Designing a helical minibinder for a MazG pyrophosphohydrolase domain

A site built largely from helices, with hydrocarbon side chains lying among polar and charged ones, poses a double problem: a binder must cover the greasy surface without stranding polar groups away from water. Here the site belonged to an NTP pyrophosphohydrolase MazG putative catalytic core domain-containing protein, and the binder had 82 residues and two helices.

Target sequence: MEFKDLLKFIEVEDKRLTDFYNTYKEPEKKILGRTVKLSEELGELSNEILSHLSLQRKGKLENQKKDKLSEEFADMIITTLLVAKSMNIDIEKALEKKIKTIDGRY

Starting binder: GDDDEIINFLEFMLILLDILQEALEPLMERARKRIADADDDDDDDDIEDYKEIVELAEDAIKRFQKAEKRIEKIIAELRKQS

All structures and effects on binding described here were inferred by computation, not observed. Each candidate was made from, and compared with, the best design up to that point, called the parent sequence.

The first candidate, F9L with F64L, ranked worse. The binder's Phe9 had lain against target Leu45, Phe73, Met76 and Ile77, but leucine reached only Phe73. On the second helix, Leu64 kept target Leu38 and lost Thr35 and Ser39. Either shrinkage could have been responsible.

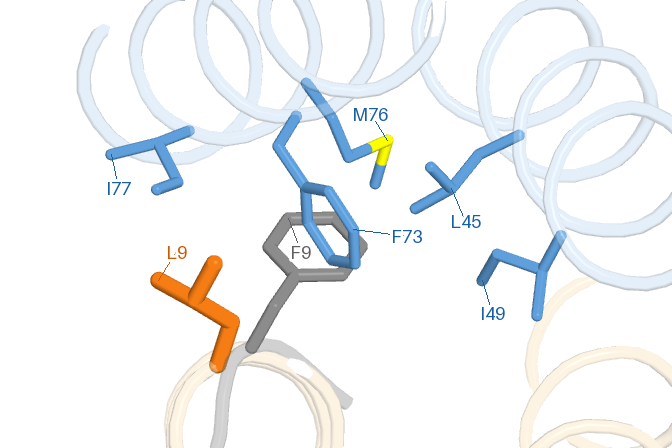
F9L beside target Leu45, Phe73, Met76 and Ile77, with the old side chain gray, the new one orange and target residues blue. The close-ups each come from a single predicted structure, whose polar contacts are dashed; a bond that most other predictions lack is treated as absent in the text.

With L27Y, the modelled interaction got weaker. The binder's Leu27 had only grazed target Glu28 and Leu32, whereas tyrosine rested on Ile31 and Met87. However, binder Phe9 lost target Met76 and binder Phe12 lost Ile77, so the larger ring may have disturbed packing farther along the helix.

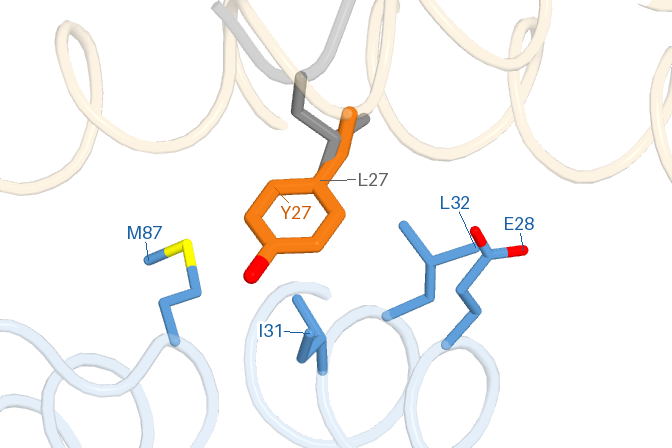
L27Y with target Glu28, Ile31, Leu32 and Met87.

I19V with E22D was expected to reduce affinity greatly. The binder's Ile19 had nestled among target Ile89, Ala94, Leu95 and Lys98, and its Glu22 had formed a salt bridge with that lysine. Both mutations removed a carbon, perhaps leaving the side chains short of their partners, but no reliable bound arrangement emerged to check this.

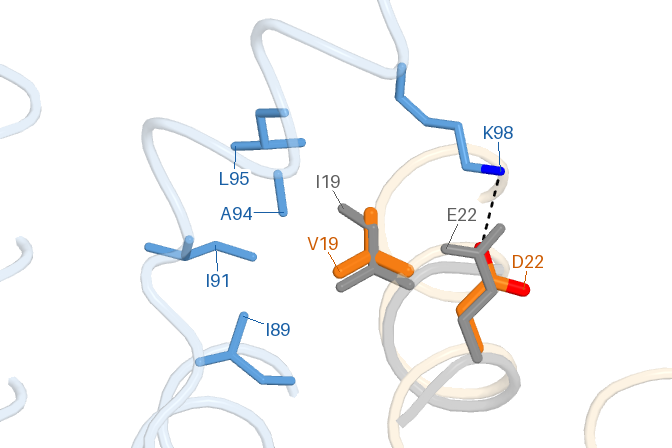
I19V and E22D with target Ile89, Ala94, Leu95 and Lys98.

D2E with A67H ranked higher and became the parent sequence. The binder's Asp2 had hardly met the target, while the longer glutamate hydrogen-bonded to target His52 and Gln56. Histidine at 67 kept alanine's contact with target Leu42 and added hydrogen bonds to the side chain and backbone of Ser39. Both mutations reached polar partners, and their contributions could not be separated.

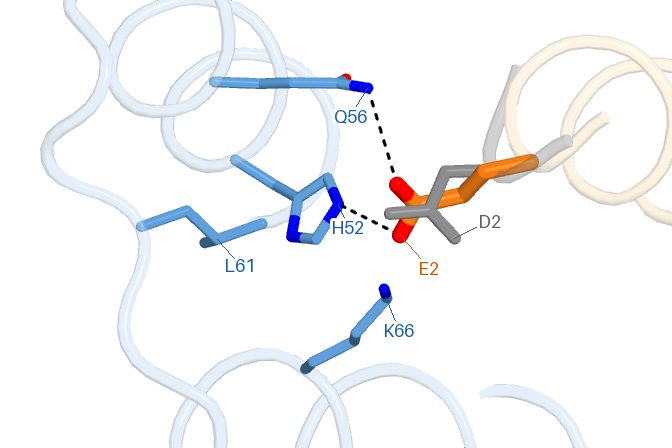
D2E with target His52, Gln56, Leu61 and Lys66.

E52N left the ranking about the same, and the parent sequence stayed. The binder's Glu52 had formed a salt bridge with target Lys29, whereas neutral asparagine found no lasting partner. That ion pair apparently added little, as is common where water competes for the charges.

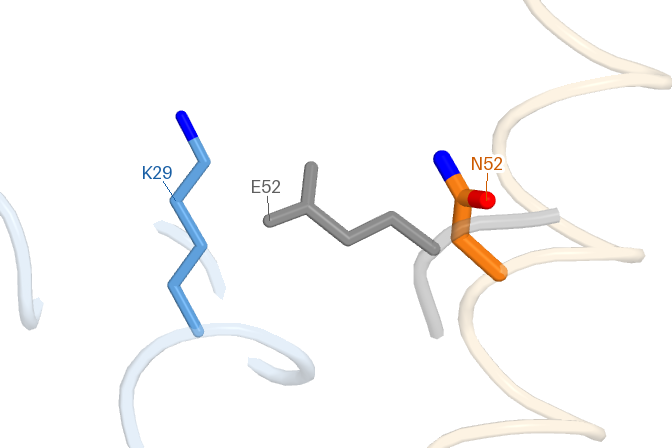
E52N with target Lys29.

The candidate combining M13Y, I53Y and R63T was expected to be a weaker binder. Its Tyr13 kept methionine's contacts with target Met76 and Thr80, added Leu42 and Ile77, and hydrogen-bonded to Thr80. Binder position 53 traded target Glu28 for Lys29 while keeping Leu32, and Thr63 hydrogen-bonded to target Ser39, which arginine had leaned on. These local contacts did not explain the decline, though binder Phe9 did lose target Leu45.

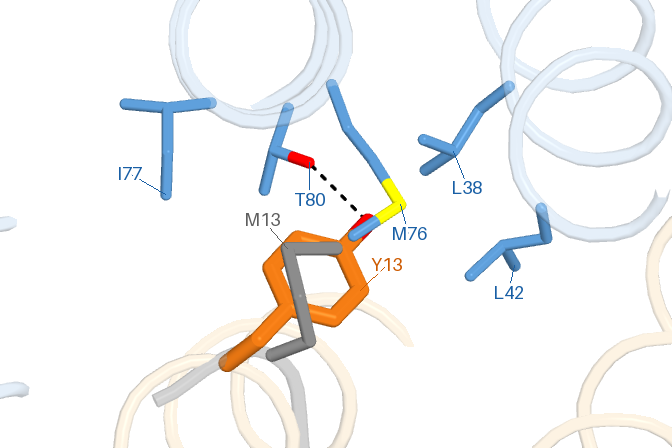
M13Y with target Leu42, Met76, Ile77 and Thr80.

F9I ranked lower. Like leucine before it, isoleucine touched only target Phe73, giving up Leu45, Met76 and Ile77. As a lone mutation, it suggested that hydrophobicity was not enough here and that the broad phenyl ring was needed to span the patch.

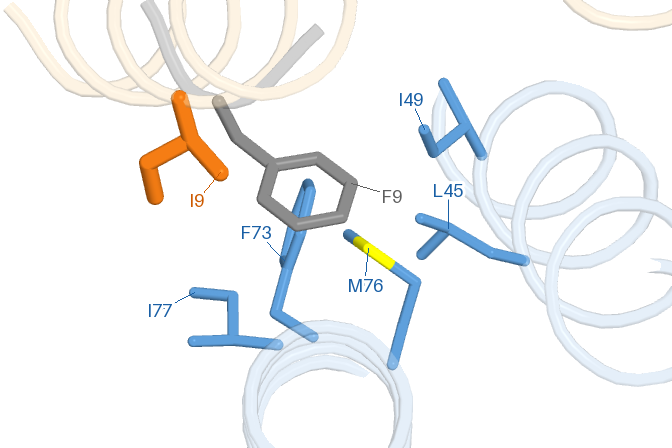
F9I with target Leu45, Phe73, Met76 and Ile77.

Together, D41A, L56E and L78F were expected to enhance affinity, and all were carried forward. Binder position 41 had no persistent target contact before or after. Binder Glu56 kept leucine's contact with target Leu32 and formed a salt bridge to Lys29, which binder Asp49 gave up. Near the end of the second helix, Phe78 extended from target Leu53 onto Ile49. Either the charge pairing or the wider hydrophobic cover could have helped.

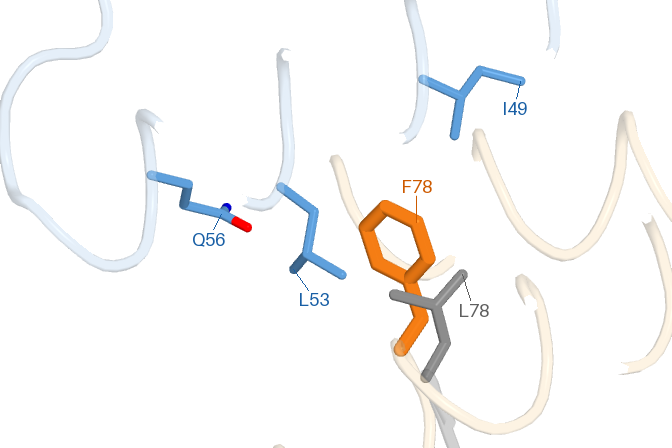
L78F with target Ile49, Leu53 and Gln56.

The modelled interaction got stronger with D49Y, which joined the parent sequence. The binder's Asp49 had been sitting near the like charge of target Glu26. Tyrosine removed that pairing, hydrogen-bonded to target Glu28 and lay against Lys29. Relief of repulsion and the new contacts probably both contributed.

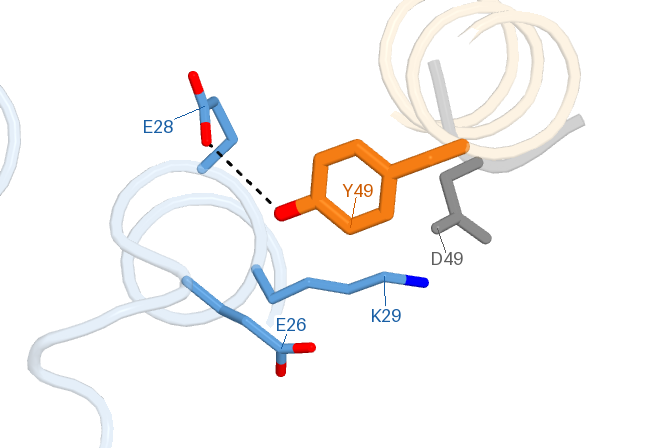
D49Y with target Glu26, Glu28 and Lys29.

L17R ranked far worse. The binder's Leu17 had rested on target Leu42, and with arginine the complex could not be modelled with confidence. The likely cause was the cost of forcing a charged group into a hydrocarbon environment.

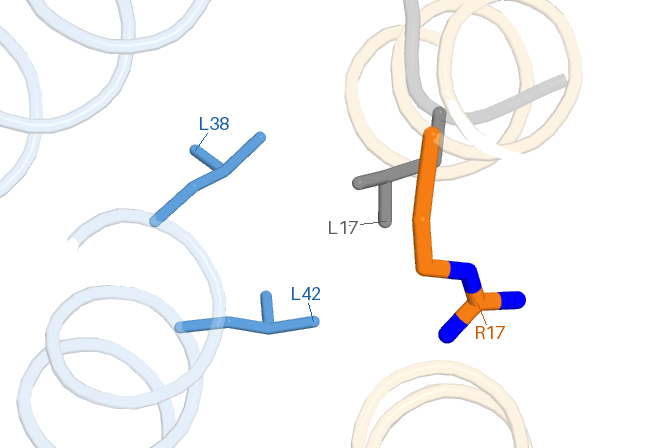
L17R with target Leu38 and Leu42.

L16Y with A57I was expected to be a much weaker binder. Its Tyr16 kept leucine's contact with target Thr80, reached Ile91 and hydrogen-bonded to the backbone of Thr80 and Leu81. Binder Ile57 pressed on target Leu32, which alanine had only brushed. Despite these additions, binder Ile6 lost target His52 and Leu69. Extra bulk may have shifted the helices, but the contacts gave no clear explanation for so large a drop.

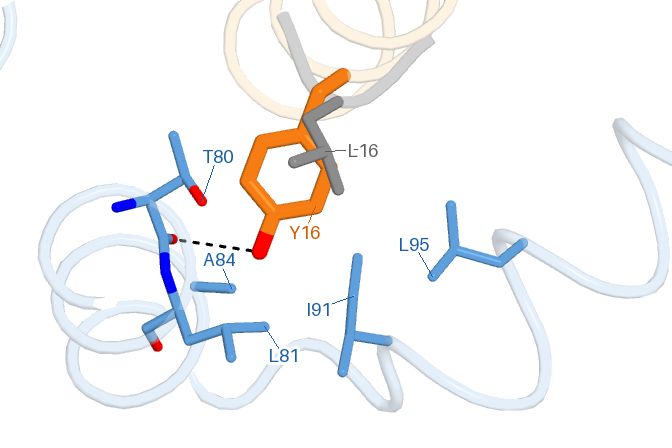
L16Y with target Thr80, Leu81 and Ile91.

The combination of L17R, A60L and R70M ranked far lower, yielding no dependable model of the complex. The binder's Ala60 had scarcely touched target Thr35, while its Arg70 had lain on Ser46 and made a hydrogen bond to Asn47 that methionine could not replace. Since L17R alone had already abolished a reliable fit, little could be learned about the other mutations.

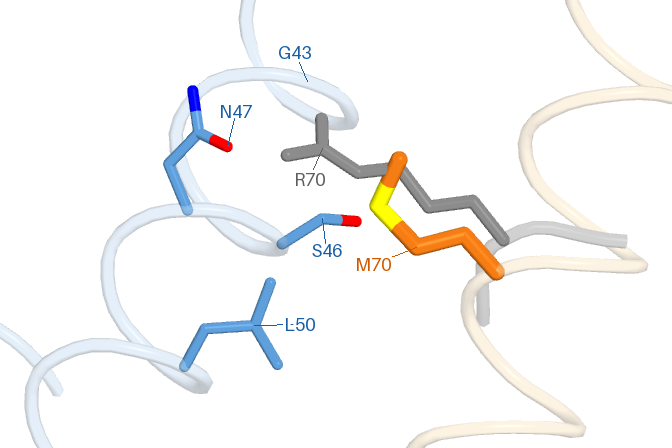
R70M with target Ser46, Asn47 and Leu50.

R34K was expected to leave affinity essentially unchanged and was not kept. Neither side chain at this binder position engaged the target consistently, and the swap preserved the positive charge.

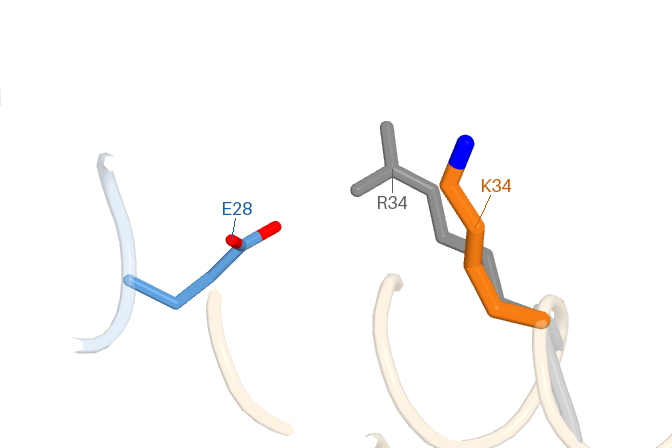
R34K with target Glu28.

For F12Q, the modelled interaction got weaker. The binder's Phe12 had covered target Leu95, while glutamine held no stable contact. Binder Leu16 picked up Leu95, but binder Phe9 and Met13 lost target Leu45 and Thr80, respectively. A polar amide seemed a poor substitute in this hydrophobic stretch.

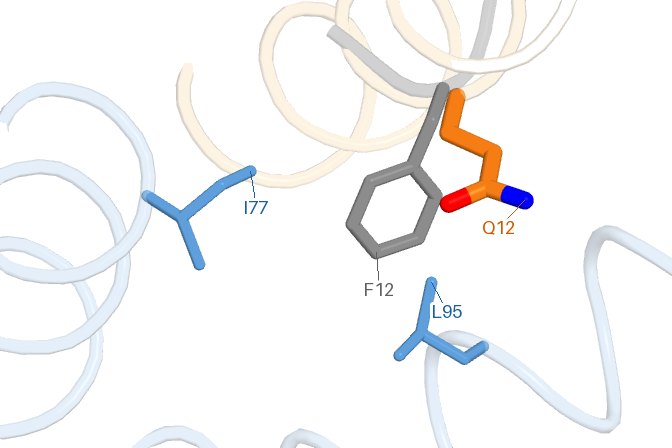
F12Q with target Ile77 and Leu95.

I15R, F64Y and Q81K together were expected to reduce affinity sharply. Binder Arg15 retained isoleucine's contacts with target Lys98 and Ile102 but brought a positive charge near target Arg105. Binder Tyr64 added target Ser39 and Leu42 to the ring's contacts with Thr35 and Leu38, and hydrogen-bonded to the Thr35 backbone. Binder Lys81 largely left target Arg57, where glutamine had rested. Repulsion from the target's arginines was plausible, though no mutation was isolated.

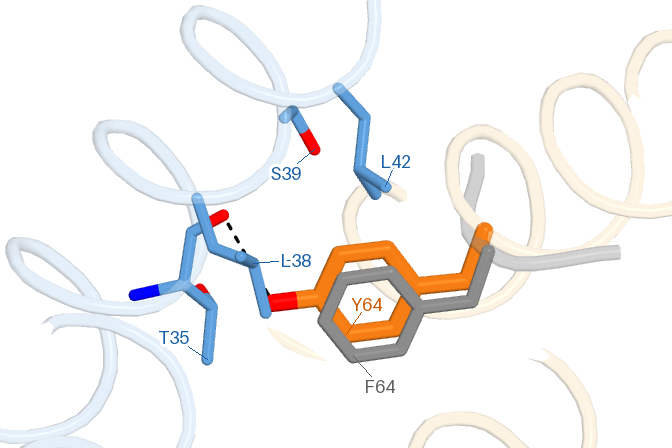
F64Y with target Thr35, Leu38, Ser39 and Leu42.

F9R with L16I ranked worse. Arginine at binder position 9 met only target Phe73, repeating the loss of Leu45, Met76 and Ile77 seen with leucine and isoleucine. Binder position 16 touched target Thr80 both before and after, so losing the ring was the likelier cause.

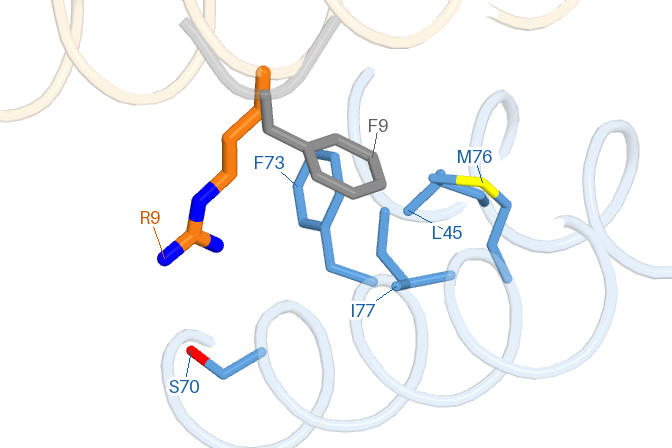
F9R with target Leu45, Phe73, Met76 and Ile77.

The candidate carrying L20I and H67Y was expected to be a weaker binder. Its Ile20, branched closer to the backbone than leucine, kept target Val83 but lost Ala84. Its Tyr67 lay on target Ser39, Leu42 and Gly43 without histidine's hydrogen bond to the Ser39 backbone. Either loss might have accounted for the result.

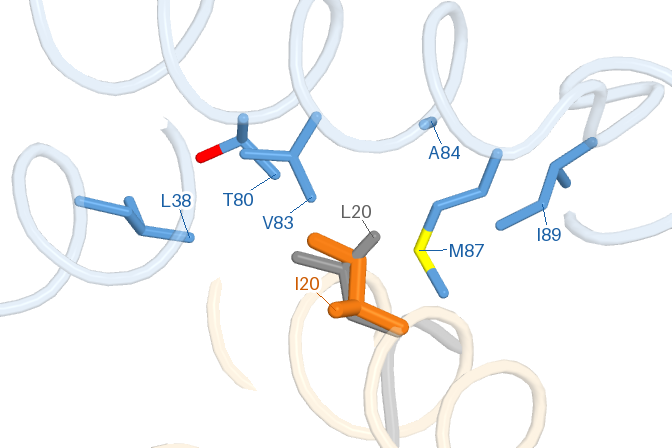
L20I with target Val83, Ala84 and Met87.

I19L ranked lower. Leucine at this binder position kept target Ala94, Leu95 and Lys98 but no longer reached Ile89 and Ile91. Because the two residues are isomers, the result pointed to shape, consistent with the earlier decline when valine was tried here alongside E22D.

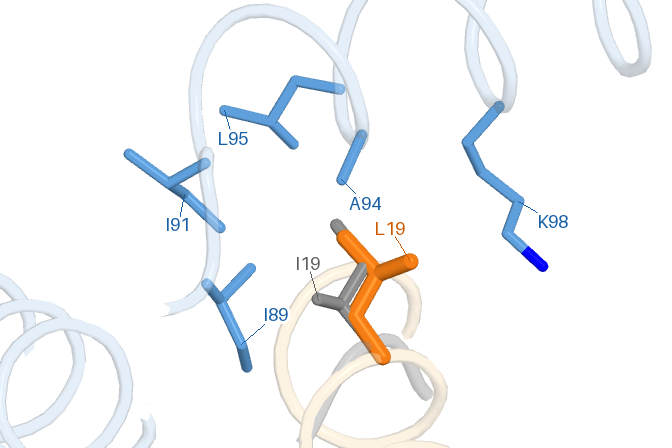
I19L with target Ile89, Ile91, Ala94, Leu95 and Lys98.

The best design overall was the candidate that introduced D49Y, which also carried D2E, D41A, L56E, A67H and L78F. It ranked far better than the start, and its interface was predicted with confidence.

Final binder: GEDDEIINFLEFMLILLDILQEALEPLMERARKRIADADDADDDDDIEYYKEIVEEAEDAIKRFQKHEKRIEKIIAEFRKQS

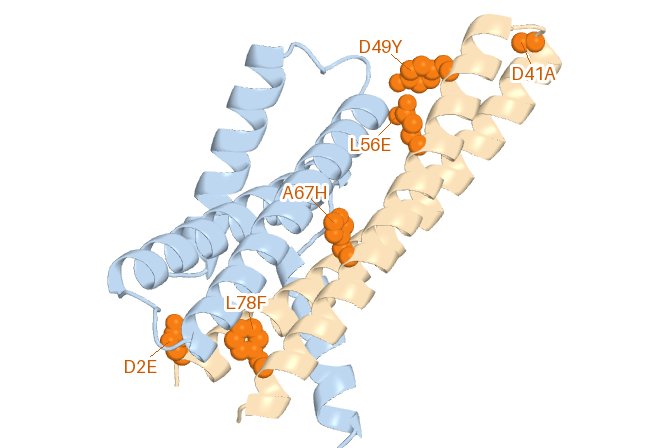
The final complex, with the target pale blue, the binder pale orange and side chains that differ from the start shown as orange spheres.

The predictions favored a closely fitted hydrophobic face on the binder's first helix: phenylalanine at 9 across target Leu45, Phe73, Met76 and Ile77, phenylalanine at 12 on Leu95, leucine at 17 on Leu42, and isoleucine at 19 reaching Ile89 and Ile91. Retaining binder Met13, Ile15, Leu16, Leu20 and Phe64 was also favored, although these were only changed in combinations.

Around that core, the predictions favored tyrosine at binder position 49 beside target Glu28 and Lys29. With less certainty about each, they also favored glutamate at 2 near target His52, glutamate at 56 near Lys29, histidine at 67 bonding to Ser39, and phenylalanine at 78 over Ile49 and Leu53. They argued against charged or polar groups in the hydrophobic face, like charges close to each other across the interface, and shrinking or rebranching well-fitted side chains. Extra bulk was no guarantee either, since candidates with tyrosine at 13, 16, 27 or 64 gained local contacts and still ranked worse.